Designing a minibinder for a family I36 peptidase inhibitor

The target is a family I36 peptidase inhibitor from Micromonosporaceae, or possibly one domain of it: MKNVKRGLAWATAVVASLAVTLGPMAAPAQAARTCTGQTDSNLCLWIDLQSNGVYRIHVGIDVRYLSLADAQEYIDDPGDPFRAYIIGRNGSARFIVPVVGLGASAESGLSGDFETYVSASALNENPNGQDELRAQVLLIDTDTNTVTKTFTSGKLFGNWS

The starting binder has 85 residues: MRYQIPRTGGDPEPLEGADDDSTPEEVGAALARELLRRFDADPTRPEEFDLLYRDDDGELKLIIVVVEDAATVRQAAEAVAHRLA

Modelled complex:
């Protein structure tokens, strides 16, 4: 009944909740991820159950169509160039995901990382069934305070209760 | 709700006085009341205010409103109503 000992570093698993999962974990992790994977941008959302019963929400964006110089300008200008939210099936923002990192590179353009921790109740947008969540990231021109682009992730489904 | 406001240190909340059926003008009026409330709380600095809304396709959108003082709140709110129309 014990987890495989080598195991916590390698053995985690589990994106699926199927009965045949052969994890070394003491309890199955509810992990979910989606990425848009487009040529000119990539927006990923992760929702990972933590050992203390809260969920880590991680959002990552690469705005690849921006040059290194333009990306660096977004970072150097005062103000946050991004806003990130988790939305439910009705499209309303459920909660904010605060920025925890920004970067500029030739390969990835302007990048942002966002992270927060929430209870299952924050994720439970459909109390009568399966929940549907997406991330949205808005790119802000901080010189003019205008939204230049909205990025929307694919859906993650779960029964968060 | 269709119209929401971010909060410092908290999650977005509905714009008080606006619902899913509100006209752009009613949303502008509700926004003006909220901006004036914020200037009452801190009259000494410019207010940068985010209005989150869901468009007709269900996508979350954002209007960023910068208001330098309470005297210009109505004009800013009318500009937002125009953008929503």
């Amino acid at each position: 009944m014990k987890n495989v000992k080598r195991g916590l570093a390698w053995a985690t698993a589990v994106v699926a909740s199927l009965a045949v999962t052969l994890g070394p974990m003491a309890a199955p992790a509810q992990a979910a991820r989606t990425c848009t994977g487009q040529t000119d941008s990539n927006l990923c959302l992760w929702i990972d159950l933590q050992s203390n019963g809260v969920y880590r929400i991680h959002v990552g964006i690469d705005v690849r169509y921006l040059s290194l110089a333009d990306a660096q300008e977004y970072i150097d200008d005062p103000g946050d160039p991004f806003r990130a939210y988790i939305i439910g099936r009705n499209g309303s923002a459920r909660f904010i995901v605060p920025v925890v990192g920004l970067g500029a590179s030739a390969e990835s353009g302007l990048s942002g990382d966002f992270e927060t921790y929430v209870s299952a109740s924050a994720l439970n947008e459909n109390p009568n069934g399966q929940d549907e969540l997406r991330a949205q990231v808005l790119l802000i021109d901080t010189d003019t305070n205008t939204v230049t682009k909205t990025f929307t992730s694919g859906k993650l489904f779960g029964n968060w209760s | 709700m269709r119209y929401q406001i971010p909060r410092t240190g908290g999650d977005p909340e509905p714009l008080e006085g606006a619902d899913d059926d509100s006209t752009p003008e009613e949303v502008g009026a509700a926004l003006a009341r909220e901006l004036l409330r914020r200037f009452d709380a801190d009259p000494t600095r410019p207010e940068e205010f985010d209005l989150l809304y869901r468009d007709d396709d269900g996508e979350l959108k954002l209007i960023i409103v910068v208001v330098e003082d309470a005297a210009t709140v109505r004009q800013a709110a009318e500009a937002v109503a125009h953008r929503l129309a």

The site lies almost entirely on target strands, spanning R83 to I96 and Q136 to T150, and the binder meets it mainly with strands of its own. All structures and binding changes here come from a computer model's assessment of predicted interfaces, not from measurement. Each candidate is compared with the working design, the best one so far.

What happens with L62V, in the binder's fourth strand? Predicted binding is about the same, and the working design keeps leucine. L62 rests against the target's L138 and V147, while valine reaches only L138, and binder D50 gains a contact with target Y85. A somewhat shorter hydrophobic side chain seems to suffice.

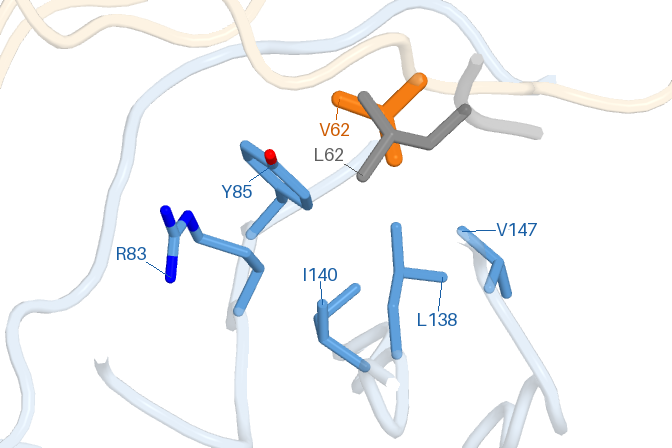
L62V near target R83, Y85, L138, I140 and V147, with the old side chain gray, the new one orange and the target's residues blue. Dashes in these pictures mark polar contacts in a single prediction; the text counts only contacts that most of the models share.

How does V27L, in the binder's first helix, fare? It is computed to be unfavorable. V27 makes no lasting contact with the target, yet with leucine the model cannot place the binder reliably. Interface contacts do not explain this, though the larger residue might disturb the binder's own fold.

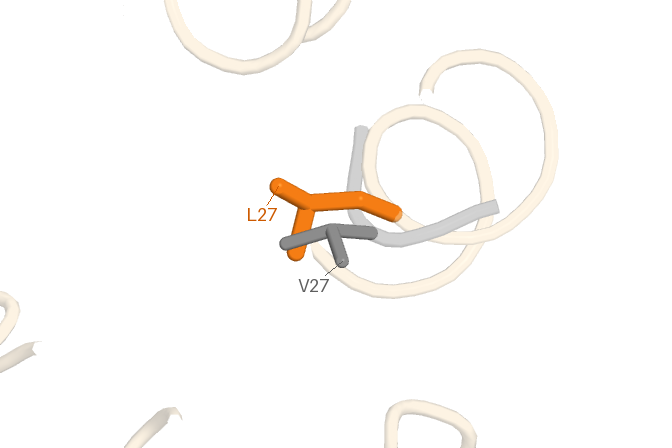
V27L laid onto the earlier design's pose, with no target residue close enough to draw.

What about a polar residue at binder position 62? L62S is predicted to diminish binding. Leucine's contacts with target L138 and V147 give way to an uncertain binding arrangement. Serine is probably too small and polar to cover this greasy patch, which valine can still partly do.

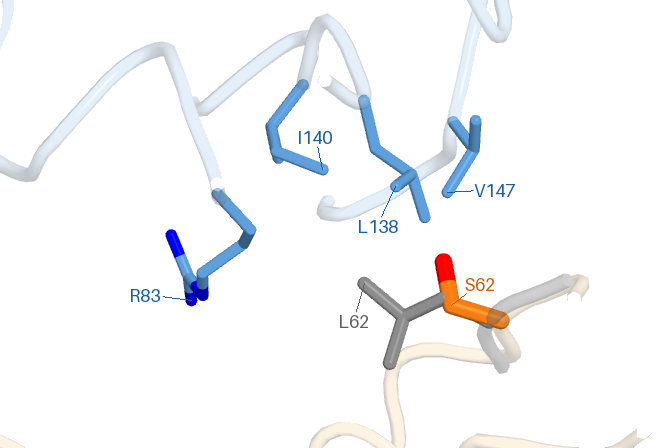
L62S laid onto the earlier design's pose, near target R83, L138, I140 and V147.

In the binder's first strand, what does Q4R do? This change is computed to be unfavorable. Glutamine hydrogen-bonds to the backbone of target A93, whereas the arginine candidate has no dependable placement. Arginine can also donate hydrogen bonds, but its length and charge may suit this spot poorly.

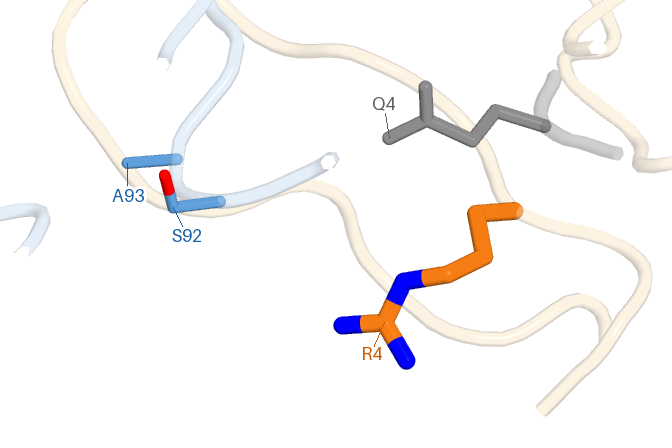
Q4R near target S92 and A93.

How does the binder's second strand respond to P12L? The change is predicted to boost binding and enters the working design. Proline touches target Y85, F95 and I96. Leucine gives up Y85 but lies along A93, R94, F95 and I96. Its longer hydrophobic side chain likely covers this strand better, and it also supplies the backbone NH that proline lacks.

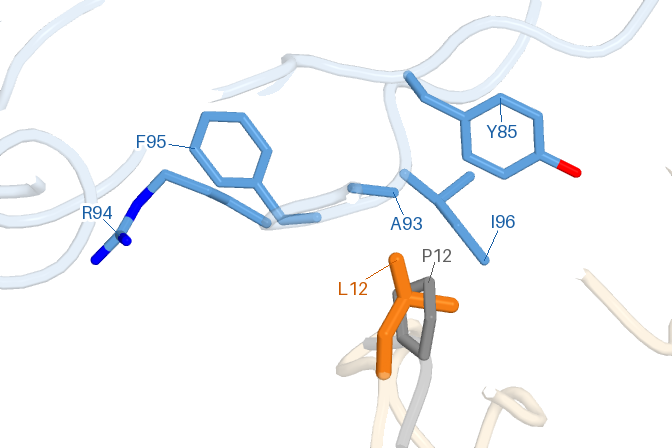
P12L near target Y85, A93, R94, F95 and I96.

What does an aromatic ring do at binder position 4? Q4W is computed to be strongly favorable and is carried forward. Glutamine's hydrogen bond to target A93 is replaced by tryptophan lying against S92 and A93, small residues that plausibly leave room for a broad, flat ring.

The rest of the interface adjusts too. Binder L12 now touches target Y85 and forms a backbone hydrogen bond with R94, and binder R54 bonds to the backbone of target G91. Binder L60, L62 and I64 lose touch with target A93, V147 and I140, respectively, so the gain may reflect a reseating of the whole binder.

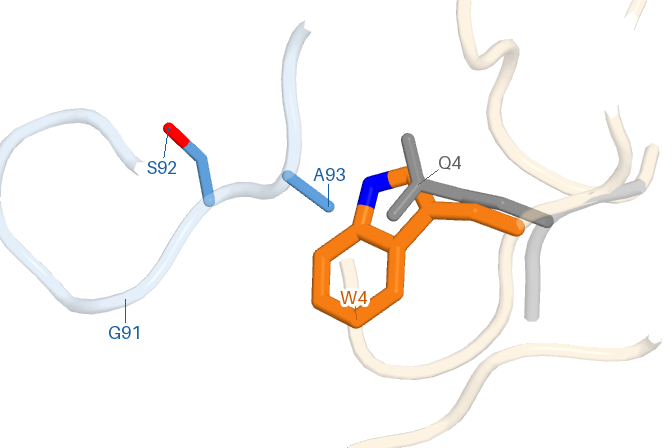
Q4W near target G91, S92 and A93.

Does H82E, in the binder's second helix, matter? The computed effect is neutral, and histidine stays. Neither residue keeps up a contact with the target, which probably explains why the added negative charge makes little difference.

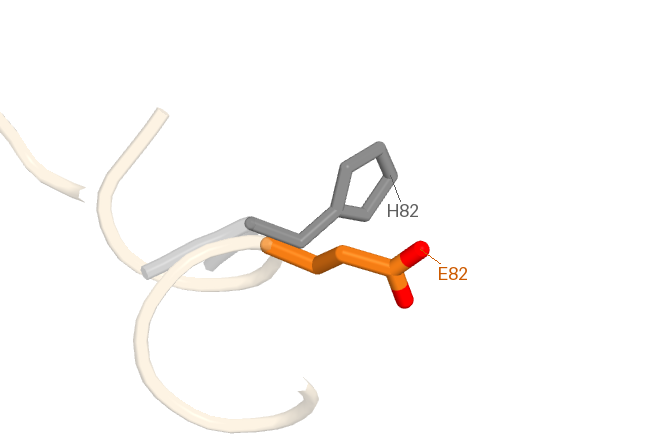
H82E, with no target residue close enough to draw.

What follows from L52K, in the binder's third strand? It is predicted to diminish binding sharply. Leucine sits against the ring of target Y85, and with lysine the model finds no convincing complex. Burying a charge is costly, and this position appears to need a nonpolar side chain.

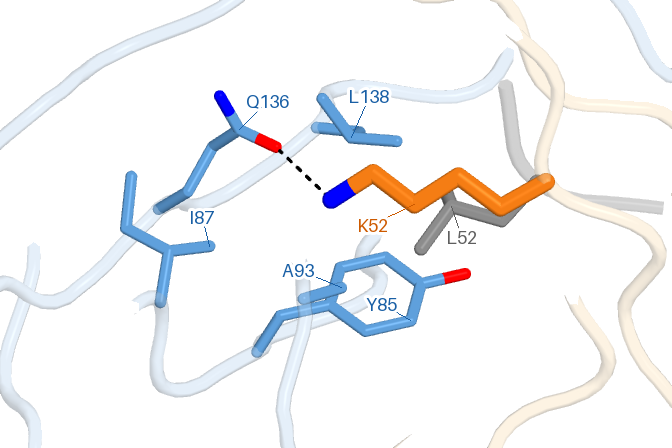
L52K near target Y85, I87, A93, Q136 and L138.

And L60F, in the binder's fourth strand? This candidate is computed to be highly unfavorable. Leucine touches target Y85 and Q136, and its backbone hydrogen-bonds to T150. Phenylalanine keeps Q136 but otherwise meets I87 and G91. Binder R54 loses its hydrogen bonds to target G91 and Q136, suggesting that the ring intrudes on the arginine's space. New contacts from binder D50 to target Y85 and binder L62 to target R83 do not compensate.

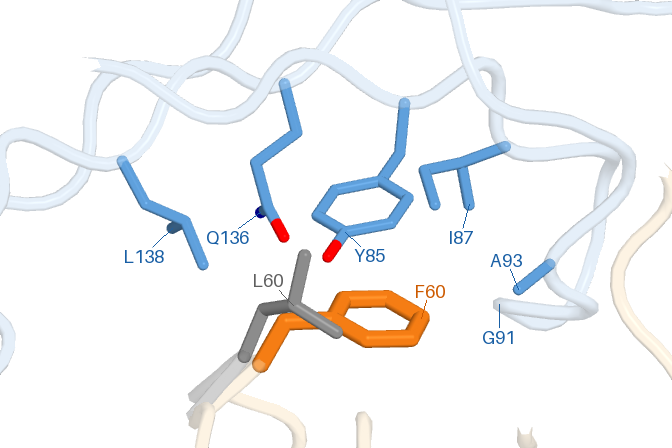
L60F near target Y85, I87, G91, A93, Q136 and L138.

How does tyrosine do at binder position 52? L52Y is computed to be very unfavorable. Where leucine meets target Y85, tyrosine leaves the binder without a reliable position. Taken with the lysine result, this suggests that the space limits shape as well as polarity.

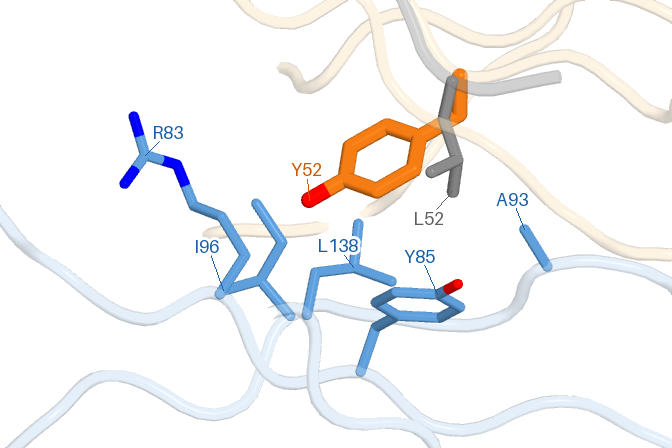
L52Y near target R83, Y85, A93, I96 and L138.

What if binder position 12 is shortened, with L12A? The prediction is diminished binding. Alanine keeps leucine's contact and backbone hydrogen bond with target R94, but loses Y85, A93, F95 and I96. Backbone bonds from binder G10 to target I96 and binder L60 to target T150 also go, although binder W4 and P6 pick up contacts. Leucine's value therefore seems to lie in its side chain, beyond simply replacing proline.

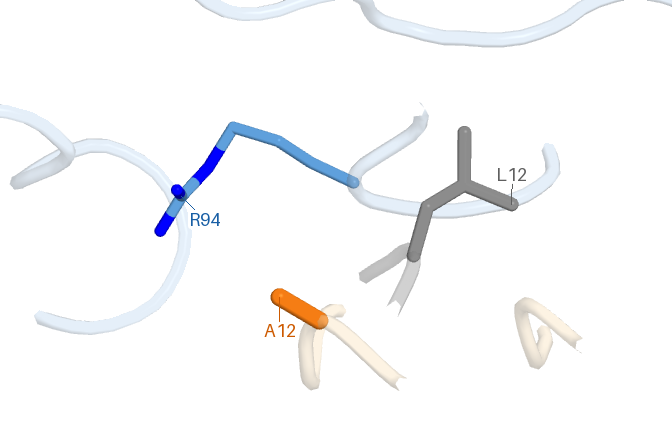
L12A near target R94, with the old binder laid onto the new pose.

What comes of P6W, in the binder's first strand? A large loss of binding is predicted. Both proline and tryptophan touch target I96, but the backbone hydrogen bonds from binder G10 to target I96 and binder L12 to target R94 disappear. The bulky ring may pry the paired strands apart, a cost that new contacts at binder D50 and L62 do not offset.

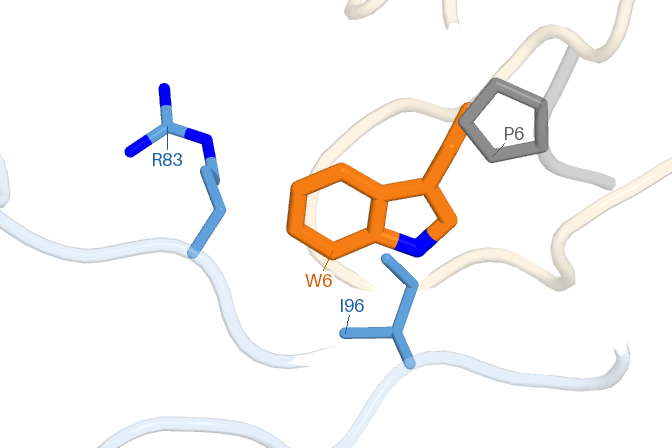
P6W near target R83 and I96.

How does methionine compare with tryptophan at binder position 4? W4M is predicted to diminish binding greatly. Tryptophan covers target S92 and A93, while methionine only grazes A93. Binder L60 loses its bond to target T150, and the gains elsewhere, including a salt bridge from binder E48 to target R83, fall short. The ring's breadth probably matters more than hydrophobicity alone.

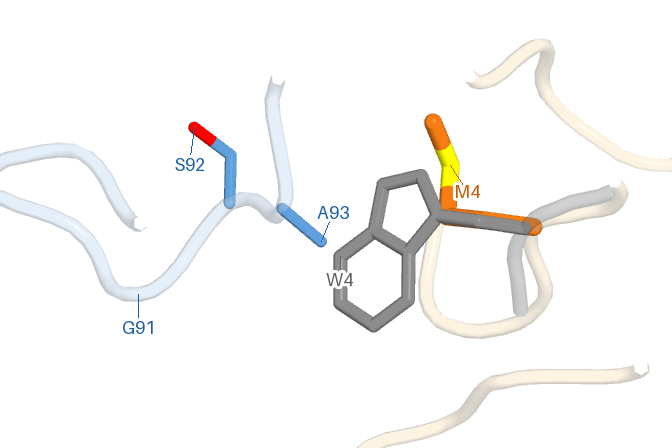
W4M near target G91, S92 and A93.

What is the effect of R54T, in the binder's third strand? It is computed to be strongly unfavorable. Arginine lies against target G91 and hydrogen-bonds to both its backbone and Q136. Threonine still touches G91 but makes neither bond, presumably for lack of reach. Binder L12 and L60 also lose their backbone bonds to the target, even as binder D50, L62 and I64 add contacts.

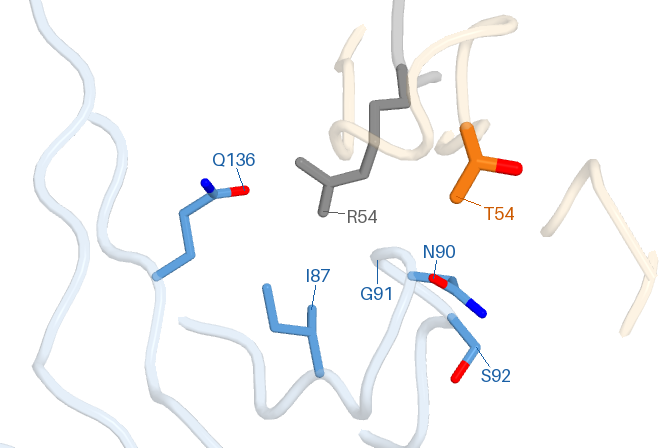
R54T near target I87, N90, G91, S92 and Q136.

Where does alanine stand at binder position 62? L62A is predicted to diminish binding. Leucine now rests on target L138, whereas alanine merely brushes L138 and V147. Hydrogen bonds appear from binder D50 to target Y85 and from the binder's own R83 to the backbone of target N145, without making up the loss. Alongside valine and serine, this points to a minimum of hydrophobic bulk.

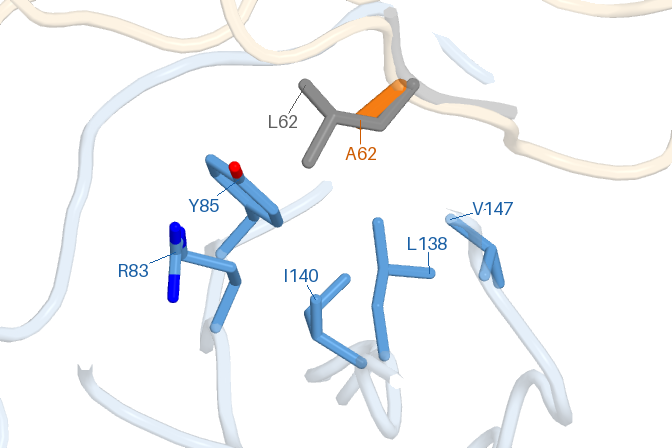
L62A near target R83, Y85, L138, I140 and V147.

What about I64A, further along the binder's fourth strand? The change is computed to be favorable and joins the working design. Isoleucine presses against target N145, which alanine hardly reaches. Binder L62 gains a contact with target R83, while binder L60 loses its bond to target T150. These contacts do not clearly explain the gain, though a branched hydrophobic residue may be an awkward neighbor for polar N145.

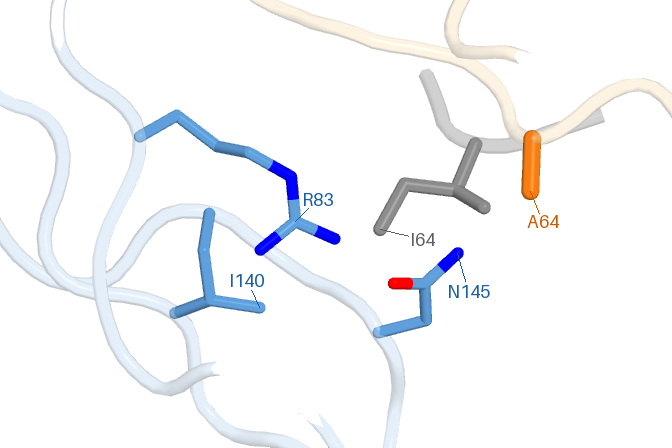
I64A near target R83, I140 and N145.

And what does A64Q do at the same binder position? Predicted binding is essentially unchanged, so alanine stays. Glutamine turns alanine's faint touch on target N145 into a hydrogen bond, while binder L62 loses target R83. The two effects may cancel, or an exposed hydrogen bond may add little over bonding with water.

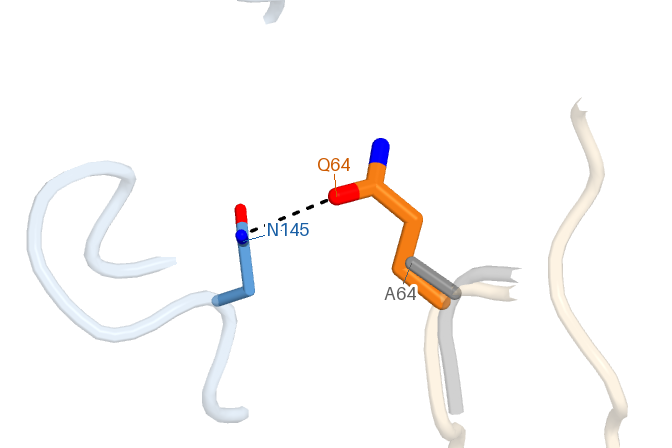
A64Q near target N145.

The best design overall carries Q4W, P12L and I64A: MRYWIPRTGGDLEPLEGADDDSTPEEVGAALARELLRRFDADPTRPEEFDLLYRDDDGELKLIAVVVEDAATVRQAAEAVAHRLA

Its interface is modelled with confidence, and it is predicted to bind far better than the starting design.

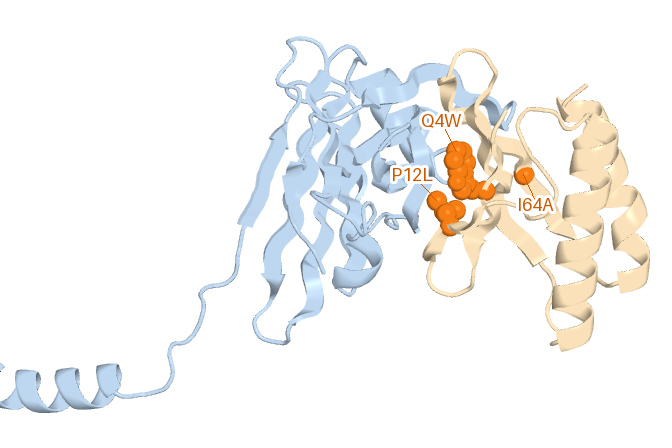
The final complex, with the target pale blue, the binder pale orange and the side chains that differ from the start as orange spheres.

The predictions favor a binder that pairs its backbone with target R94 and I96, through positions 12 and 10, and covers the neighboring surface with well-fitted side chains. That means a broad aromatic at binder position 4 over target S92 and A93, and leucines at 12, 52 and 60 around target Y85. Binder position 54 favors a long hydrogen-bond donor, arginine, reaching target G91 and Q136. Position 62 takes a medium hydrophobic residue, and 64 does better with alanine or glutamine than with isoleucine. Binder R2's bond to the backbone of target N90 and binder D50's salt bridge with target R83 complete the modelled interface, though neither residue is varied.

The predictions argue against aromatic bulk at binder positions 6, 52 and 60, positive charge at 4 and 52, very short side chains at 12, 54 and 62, and leucine at 27, even though that position makes no steady contact with the target.